The target is ribosomal RNA small subunit methyltransferase G from Eubacteriales, or possibly one domain of it: MKDVIISELKQKYGEEMTAKMFAYMGKILAANEHINLTAVREEDEFLEKHILDSLTCNDCDEFKAAEVVVDMGTGGGFPGIPLAITNPDKKFVLADSLNKRLKIIEQFAAELCIDNIELLHIRAEDMGQNPAYREKADICVSRAVASLDVLSELCLPLVRKGGYFISYKGDGAEDEFDVAKRAISILGGKLDRIEKPSLKNAYISGHCLLLVKKVAHTPKRFPRKAGAAKKSPIR

The starting binder is a nanobody: QLQLVESGGGLVQAGGSMRLSCAASRNIYGALMGWHRQAPGKQRELVAKIKNGRTDYADSVKGRFTISRDNTKNTVYLQMNSLKVEDTAVYYCAADAGLRNDLYWGQGTQVTVSS

Structure prediction before any mutation:
Amino acid sequence: MKDVIISELKQKYGEEMTAKMFAYMGKILAANEHINLTAVREEDEFLEKHILDSLTCNDCDEFKAAEVVVDMGTGGGFPGIPLAITNPDKKFVLADSLNKRLKIIEQFAAELCIDNIELLHIRAEDMGQNPAYREKADICVSRAVASLDVLSELCLPLVRKGGYFISYKGDGAEDEFDVAKRAISILGGKLDRIEKPSLKNAYISGHCLLLVKKVAHTPKRFPRKAGAAKKSPIR
Amino acid sequence: QLQLVESGGGLVQAGGSMRLSCAASRNIYGALMGWHRQAPGKQRELVAKIKNGRTDYADSVKGRFTISRDNTKNTVYLQMNSLKVEDTAVYYCAADAGLRNDLYWGQGTQVTVSS
């Protein structure tokens, strides 16, 4: 399985990008023994769950056209780092509220010469109200663990009119959208489609991307104060 | 927003050395950091730039000036050796950072090289 994945990645992205993604995986797995960056402990699971899953965004024309991308709630750098490695001409801002995670990402990115990223220690709610970031991204991606209505309040304020919020989701994405559709509309978004990429994956099923187009400006009152979206999602 | 504060300027004799510092208000990894200078009556010109580990210098300062960065302190340095009277200028720290590569400037620090 690992050898097949390596061969496919080399064919699609070349040896240098593939080697960087594997080197990053090795660094995260080694650090994870001490800092618990991910529940994933095995290379095959990591490749499928974090590397291959992150890369599925590359097949979307909307993402191919984007120049400036925010990864909201990047965690261990997913999907941001695999996307940054495979798109050296795009700029990525990896945002997270936990500075310890960002310092680890900085160290590994520097060691691997991944230099088309910036690391931002900020809460999503503060970022979305900051004029330097509000409605400035072509695309906001997120694989963060939260309901779509919550993620939409945190992410749509970052996306420029005409851009996209792309949410990495699993099974039940249609049901999540049904719950979140009012929030998305109020926040200035509209579901464009649910993309179900073809993955050879033993560890996840039902992976999809929800593409939410930013069709109107987000009202100034959103995002609300830290914690409000999670406590009282827009319904 | 990114704030930049320069320090370390002053008066120095020709042939001497001086080190400038630029403290940033947040993490500068991935940002293009640089030093520019403006002599009296002249336009502002690039002196040195650094992005991560890659550096570039104006021809007039190569071999004499060194730009460096300490990410743990969010600080960029300009080490200036073998100073010449022609190096007299206000030195500005600059950054291209954020989603749209916004250009940020410090307030500048005066360097005066006397013969």
């Amino acid at each position: 399985m690992k050898d097949v994945i390596i061969s496919e990645l080399k064919q699609k992205y070349g040896e240098e990008m593939t080697a960087k993604m594997f080197a990053y995986m090795g660094k995260i797995l080694a650090a994870n023994e001490h800092i618990n960056l991910t529940a994933v402990r095995e290379e095959d699971e990591f490749l499928e769950k974090h590397i291959l899953d992150s890369l599925t965004c590359n097949d979307c024309d909307e993402f191919k056209a984007a120049e400036v991308v925010v990864d909201m709630g990047t965690g261990g750098g997913f999907p941001g780092i695999p996307l940054a490695i495979t798109n050296p001409d795009k700029k990525f801002v990896l945002a997270d509220s936990l500075n310890k995670r960002l310092k680890i990402i900085e160290q590994f990115a520097a060691e691997l010469c991944i230099d088309n990223i910036e690391l931002l220690h900020i809460r999503a709610e503060d970022m979305g109200q900051n004029p330097a970031y509000r409605e400035k991204a072509d695309i906001c991606v997120s694989r963060a663990v939260a309901s779509l209505d919550v993620l939409s309040e945190l992410c749509l304020p970052l996306v420029r009119k005409g851009g996209y919020f792309i949410s990495y989701k699993g099974d039940g994405a249609e049901d999540e959208f049904d719950v979140a559709k009012r929030a998305i509309s109020i926040l200035g978004g509209k579901l464009d489609r649910i993309e179900k990429p073809s993955l050879k994956n033993a560890y996840i099923s039902g992976h999809c991307l929800l593409l939410v187009k930013k069709v109107a400006h987000t009202p100034k009152r959103f995002p609300r104060k830290a914690g409000a979206a999670k406590k009282s999602p827009i319904r | 927003q990114l704030q930049l504060v320069e320090s370390g300027g002053g008066l120095v004799q020709a042939g001497g050395s001086m080190r400038l510092s630029c403290a940033a208000s947040r993490n500068i990894y991935g940002a293009l950091m640089g030093w520019h200078r403006q002599a009296p009556g002249k336009q502002r010109e690039l002196v040195a730039k650094i992005k991560n580990g890659r550096t570039d210098y104006a021809d007039s300062v190569k071999g004499r000036f060194t730009i460096s960065r300490d990410n743990t302190k969010n600080t960029v340095y300009l080490q200036m050796n073998s100073l010449k009277v022609e190096d007299t200028a206000v030195y500005y720290c600059a950054a291209d950072a954020g989603l749209r590569n916004d250009l940020y400037w410090g307030q500048g620090t005066q360097v005066t090289v006397s013969s």

The site on the target spans a helix bearing Glu106, Ala109 and Ala110, a loop from Cys113 to Asp115, and a strand from Ile117 to Leu120. It extends to a patch formed by Val68, Val70, Val93, Tyr133, Lys136 and Ala137. Numbering is sequential along each chain and follows no antibody scheme. Every verdict on binding comes from a predicted interface, so structures and outcomes alike are computed, not measured. Each mutant is made from, and compared with, the best design so far, called the template.

What does Tyr29Ile do in CDR1? It is predicted to weaken binding greatly. The template's tyrosine lies against the target's Glu106, Ala109, Ala110, Ile117 and Leu119, and hydrogen-bonds to the backbone of Ala109, Ala110 and Ile114. The mutant cannot be placed reliably, perhaps because isoleucine has neither the broad ring nor the hydroxyl.

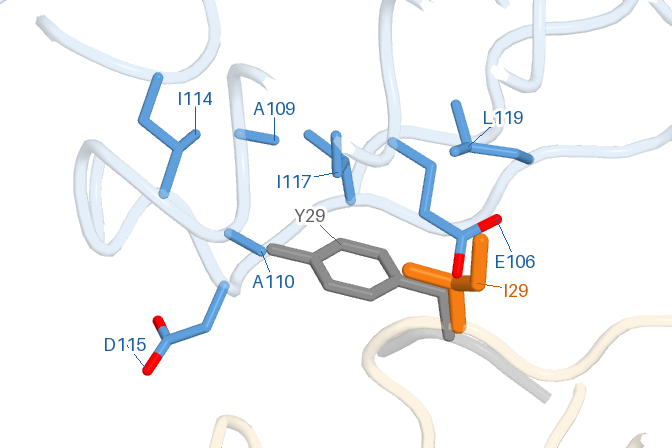
Tyr29Ile is overlaid on the template's pose, with the old side chain gray, the new one orange, and target residues including Glu106, Ala110 and Ile114 blue. Dashes in these pictures mark polar contacts in a single prediction; the text follows the consensus of the predictions, so the two can differ.

How does Gly30Ser fare, one position along? The predicted effect is strongly negative. Gly30 only grazes the target's Ile117 and Glu118, and the mutant has no dependable placement. There may be little room for a side chain, or CDR1 may need a backbone shape that favors glycine.

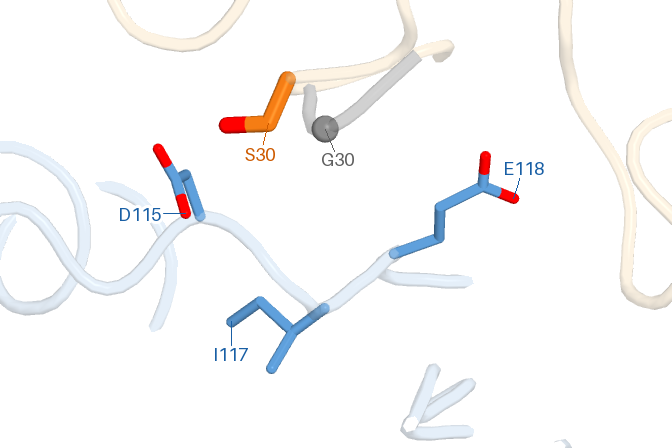
Gly30Ser is laid onto the template's pose beside the target's Asp115, Ile117 and Glu118.

What about Arg26Ser, earlier in the same loop? This change is predicted to diminish binding sharply. Arg26 rests against the target's Leu120 and hydrogen-bonds to Tyr133. Serine is probably too short to do either, though the modelled complex is too uncertain to tell.

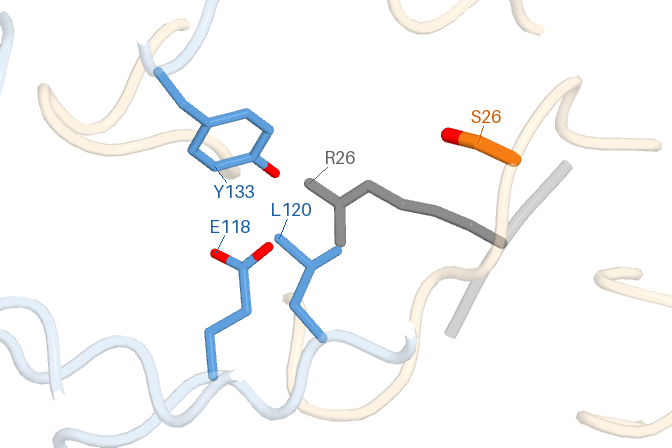
Arg26Ser is shown with the target's Glu118, Leu120 and Tyr133.

What happens with Tyr29Asp? Predicted binding is much weaker, and no trustworthy arrangement emerges. Aspartate would bring a negative charge near the target's Glu106 while giving up the ring's nonpolar contacts, which may account for the loss.

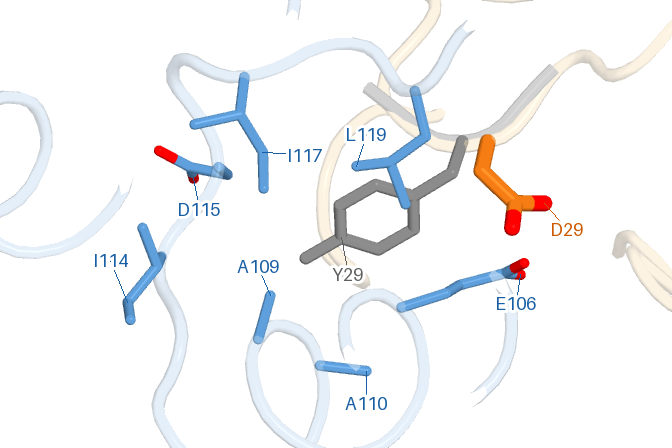
Tyr29Asp is superimposed on the template's pose near the target's Glu106, Asp115 and Ile117.

And if a side chain is removed altogether, with Arg26Gly? The predicted effect is again large and negative, with the binder's position unresolved. Like serine, glycine cannot replace arginine's reach to the target's Leu120 and Tyr133, which suggests that those contacts matter. The starting design remains the template.

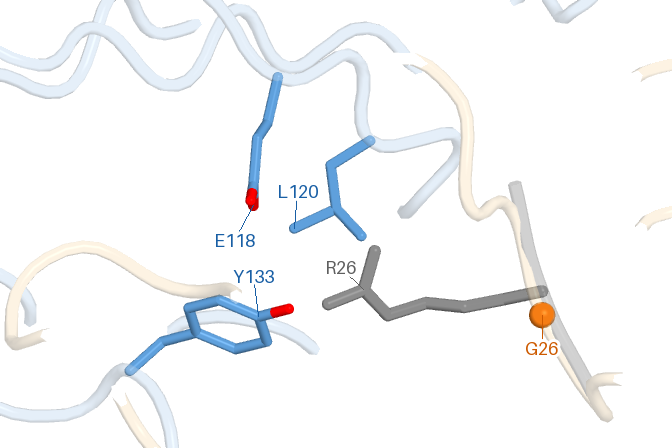
Arg26Gly is set on the template's pose with the target's Glu118, Leu120 and Tyr133.

How does CDR2 respond to Gly53Arg? The change is predicted to boost binding greatly, and this mutant becomes the template. Glycine has no consistent contact, whereas arginine leans on the target's Cys113 and forms a salt bridge with Asp115. The binder's Arg100 also settles against the target's Lys136. A positive charge suits the aspartate, but this comparison cannot separate the new contacts from the effect of losing a flexible glycine.

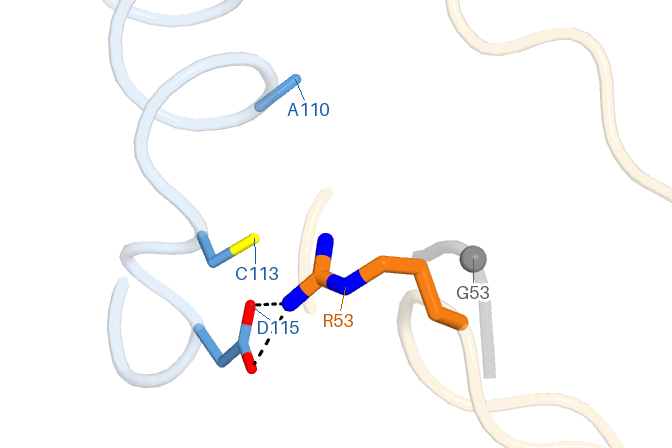
Gly53Arg appears beside the target's Ala110, Cys113 and Asp115.

What comes of Ala31Val in CDR1? It is predicted to strengthen binding and is carried forward. Alanine scarcely reaches the target's Glu118, while valine sits against it, plausibly filling a small gap. The gain comes even though the binder's Leu99 loses contact with the target's Val68.

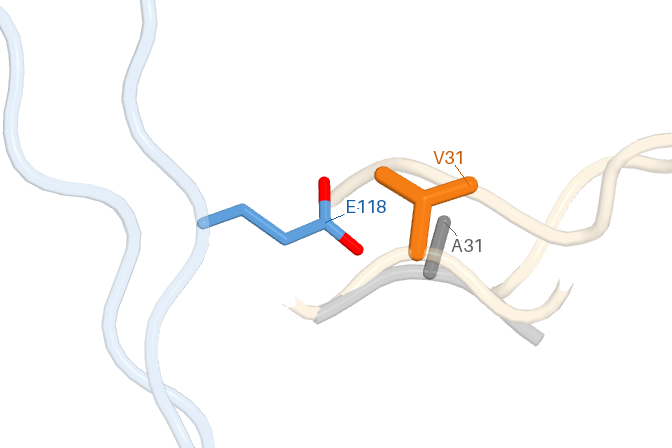
Ala31Val is shown next to the target's Glu118.

What does Tyr104Leu do in CDR3? The predicted effect is negative, so the tyrosine stays. Its faint contact with the target's Ala132 disappears, as do hydrogen bonds from the binder's Gly98 and Asn101 to the target's Glu118 and Lys91, respectively. New contacts at the binder's Tyr29 and Leu99 apparently do not compensate. Tyr104 may act indirectly, by supporting the shape of CDR3.

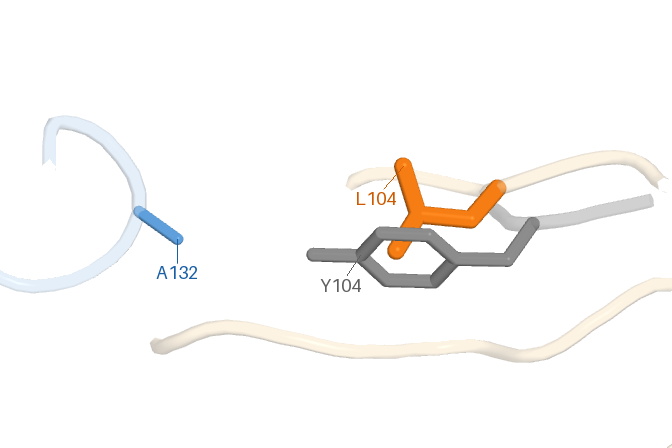
Tyr104Leu is drawn with the target's Ala132.

How does Tyr29Leu compare with the template? It is predicted to diminish binding severely. Leucine touches the target's Glu106, Ile117 and Leu119, but loses tyrosine's contacts with Ala109 and Ala110 and its hydrogen bonds to the target backbone. The binder's Asn27 also loses its hydrogen bond to Glu106, and Arg53 its salt bridge. Hydrophobic contact alone seems insufficient here.

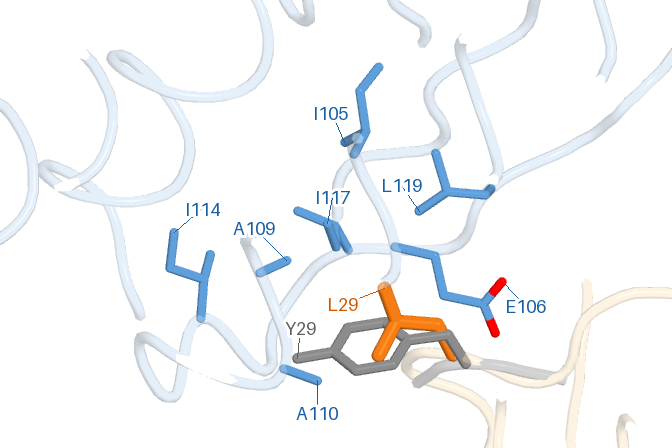
Tyr29Leu is shown among the target's Glu106, Ala109, Ala110, Ile117 and Leu119.

What if Val31Lys adds a charge to CDR1? This is predicted to weaken binding, and valine is retained. Lysine keeps the contact with the target's Glu118 and adds a salt bridge to it. However, that glutamate loses its salt bridge with the binder's Arg26 and its hydrogen bond with the backbone of Gly98, so lysine may be competing for a partner already in use.

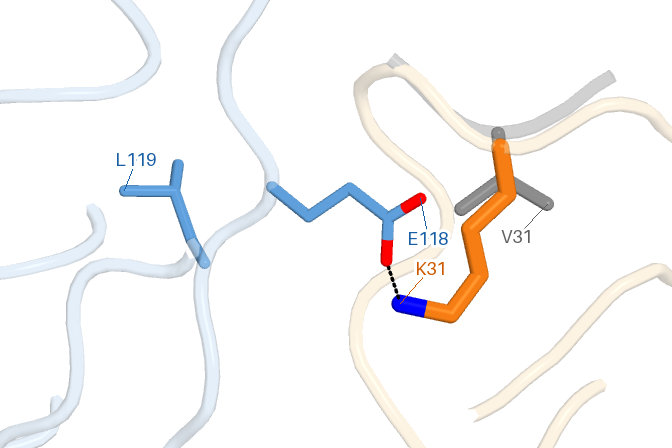
Val31Lys appears with the target's Glu118 and Leu119.

Where does Arg53Asn lead? Predicted binding is essentially unchanged, and the template keeps arginine. Asparagine gives up the contacts with the target's Cys113 and Asp115, and the binder's Asn52 loses a hydrogen bond to the Asp115 backbone. Those contacts therefore look dispensable, and the earlier gain may owe more to replacing glycine.

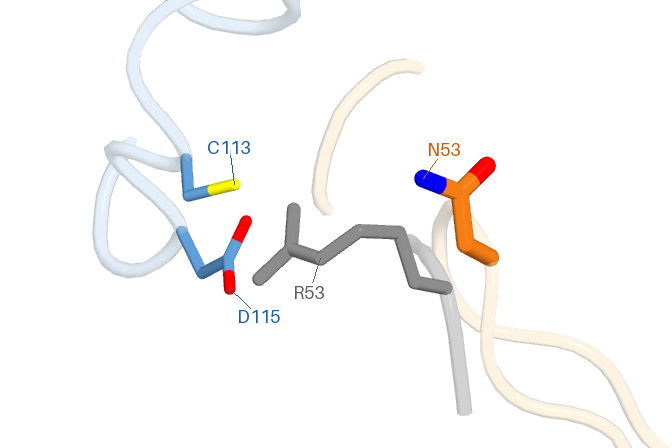
Arg53Asn is pictured with the target's Cys113 and Asp115.

What follows from Arg100Tyr in CDR3? Binding is predicted to weaken greatly, and the mutant finds no reliable fit. Arg100 lies along the target's Lys136, hydrogen-bonds to its backbone and pairs with Asp138. Tyrosine would relieve a like-charge encounter with the target's Arg160, but the flexible, positive side chain is apparently worth more.

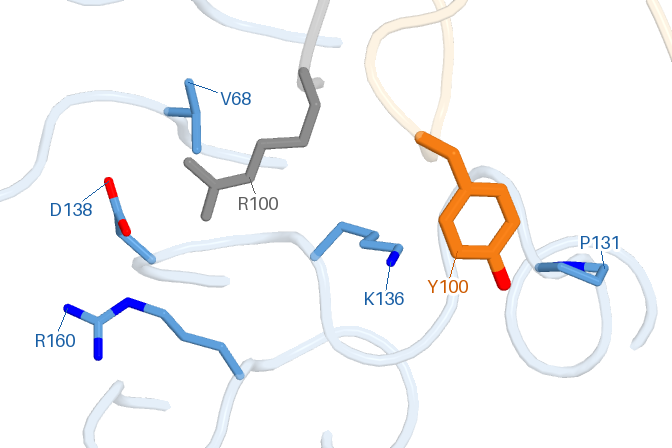
Arg100Tyr is overlaid on the template's pose near the target's Lys136, Asp138 and Arg160.

How does Arg54Lys/Asp96Glu fare, with changes in CDR2 and CDR3? The predicted effect is positive, and both changes enter the template. Each preserves charge. Before and after, position 54 has no lasting target contact, and position 96 only brushes the target's Glu118. Elsewhere, the binder's Tyr29 regains contact with the target's Leu119, and the backbone of framework Asn71 hydrogen-bonds to the target's Lys103, while the binder's Asn52 loses its bond to the Asp115 backbone. Local contacts do not explain the gain, and neither change can be credited alone.

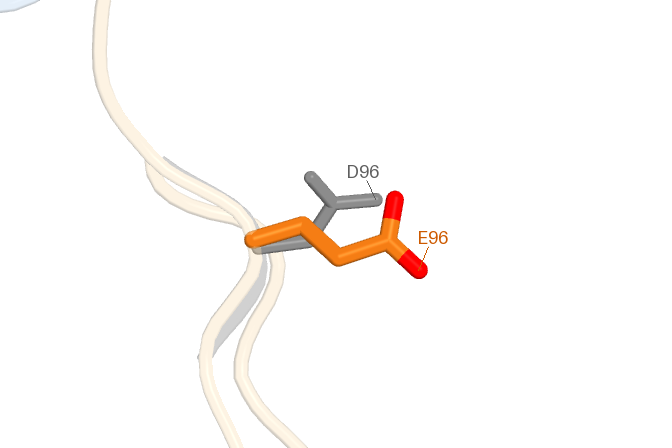
Asp96Glu is shown with no target residue near enough to draw.

What does Tyr29Leu/Asn52Phe bring? The pair is predicted to diminish binding sharply. In CDR2, Phe52 trades asparagine's hydrogen bond to the target's Asp115 for packing against Glu106, Ala110, Asp115 and Ile117. Leu29 meets the target's Leu102, Glu106 and Leu119 and forms a backbone hydrogen bond with Leu119, but tyrosine's hydrogen bonds are gone. The binder's Asn27 and Arg53 lose contacts too. Since Tyr29Leu alone is strongly unfavorable, the effect of phenylalanine remains unclear.

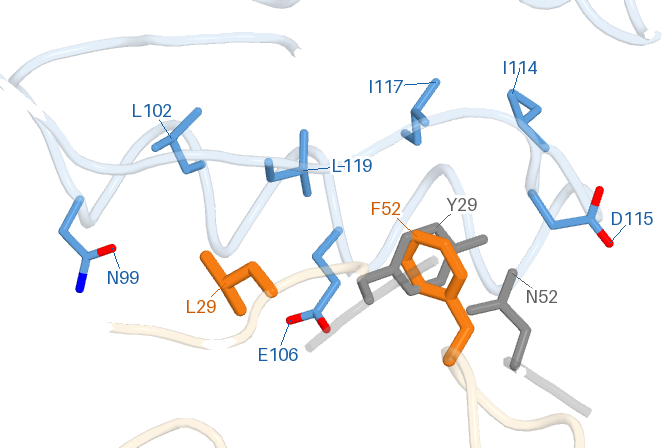
Tyr29Leu/Asn52Phe is shown with the target's Leu102, Glu106, Asp115, Ile117 and Leu119.

What is the effect of Tyr29His/Asp102Phe? The prediction is strongly negative, with no credible placement of the binder. Histidine is aromatic but probably too short to reproduce tyrosine's bonds to the target backbone. Asp102 in CDR3 has only marginal contact with the target's Ala132, yet a bulky replacement could disturb the loop, so either change may contribute.

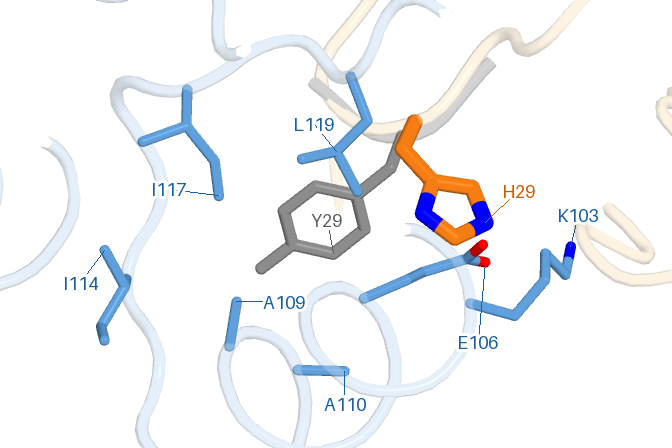
Tyr29His is laid onto the template's pose near the target's Glu106, Ala109, Ala110 and Ile114.

The best design overall carries Ala31Val/Gly53Arg/Arg54Lys/Asp96Glu, has a confidently modelled interface, and is predicted to bind far more strongly than the start: QLQLVESGGGLVQAGGSMRLSCAASRNIYGVLMGWHRQAPGKQRELVAKIKNRKTDYADSVKGRFTISRDNTKNTVYLQMNSLKVEDTAVYYCAAEAGLRNDLYWGQGTQVTVSS

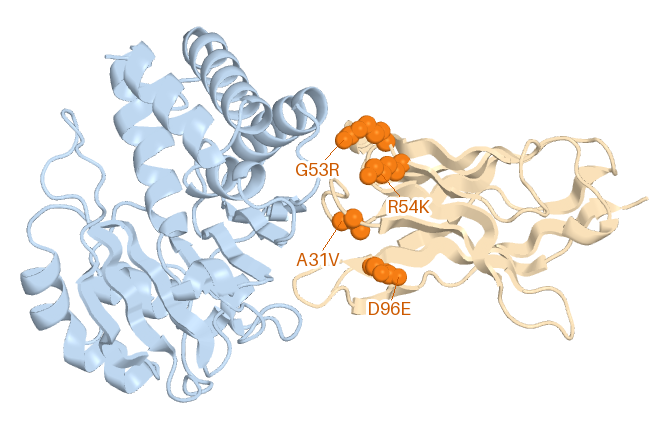
The whole final complex shows the target in pale blue and the binder in pale orange, with the side chains that differ from the start as orange spheres.

What does this target want from a binder? The predictions favor tyrosine at position 29, with its ring against the target's helix and strand and its hydroxyl available to the backbone. They also favor long, positive arginines at 26 and 100, and glycine at 30. The binder's Leu99 occupies the patch around the target's Val70, Val93 and Tyr133, although no mutant tests it. Around this core, valine is preferred at 31, arginine or asparagine at 53, tyrosine at 104, and Lys54 together with Glu96. The predictions argue against shortening the side chains at 26 or 29, putting tyrosine at 100, or adding a lysine at 31 that may compete for the target's Glu118.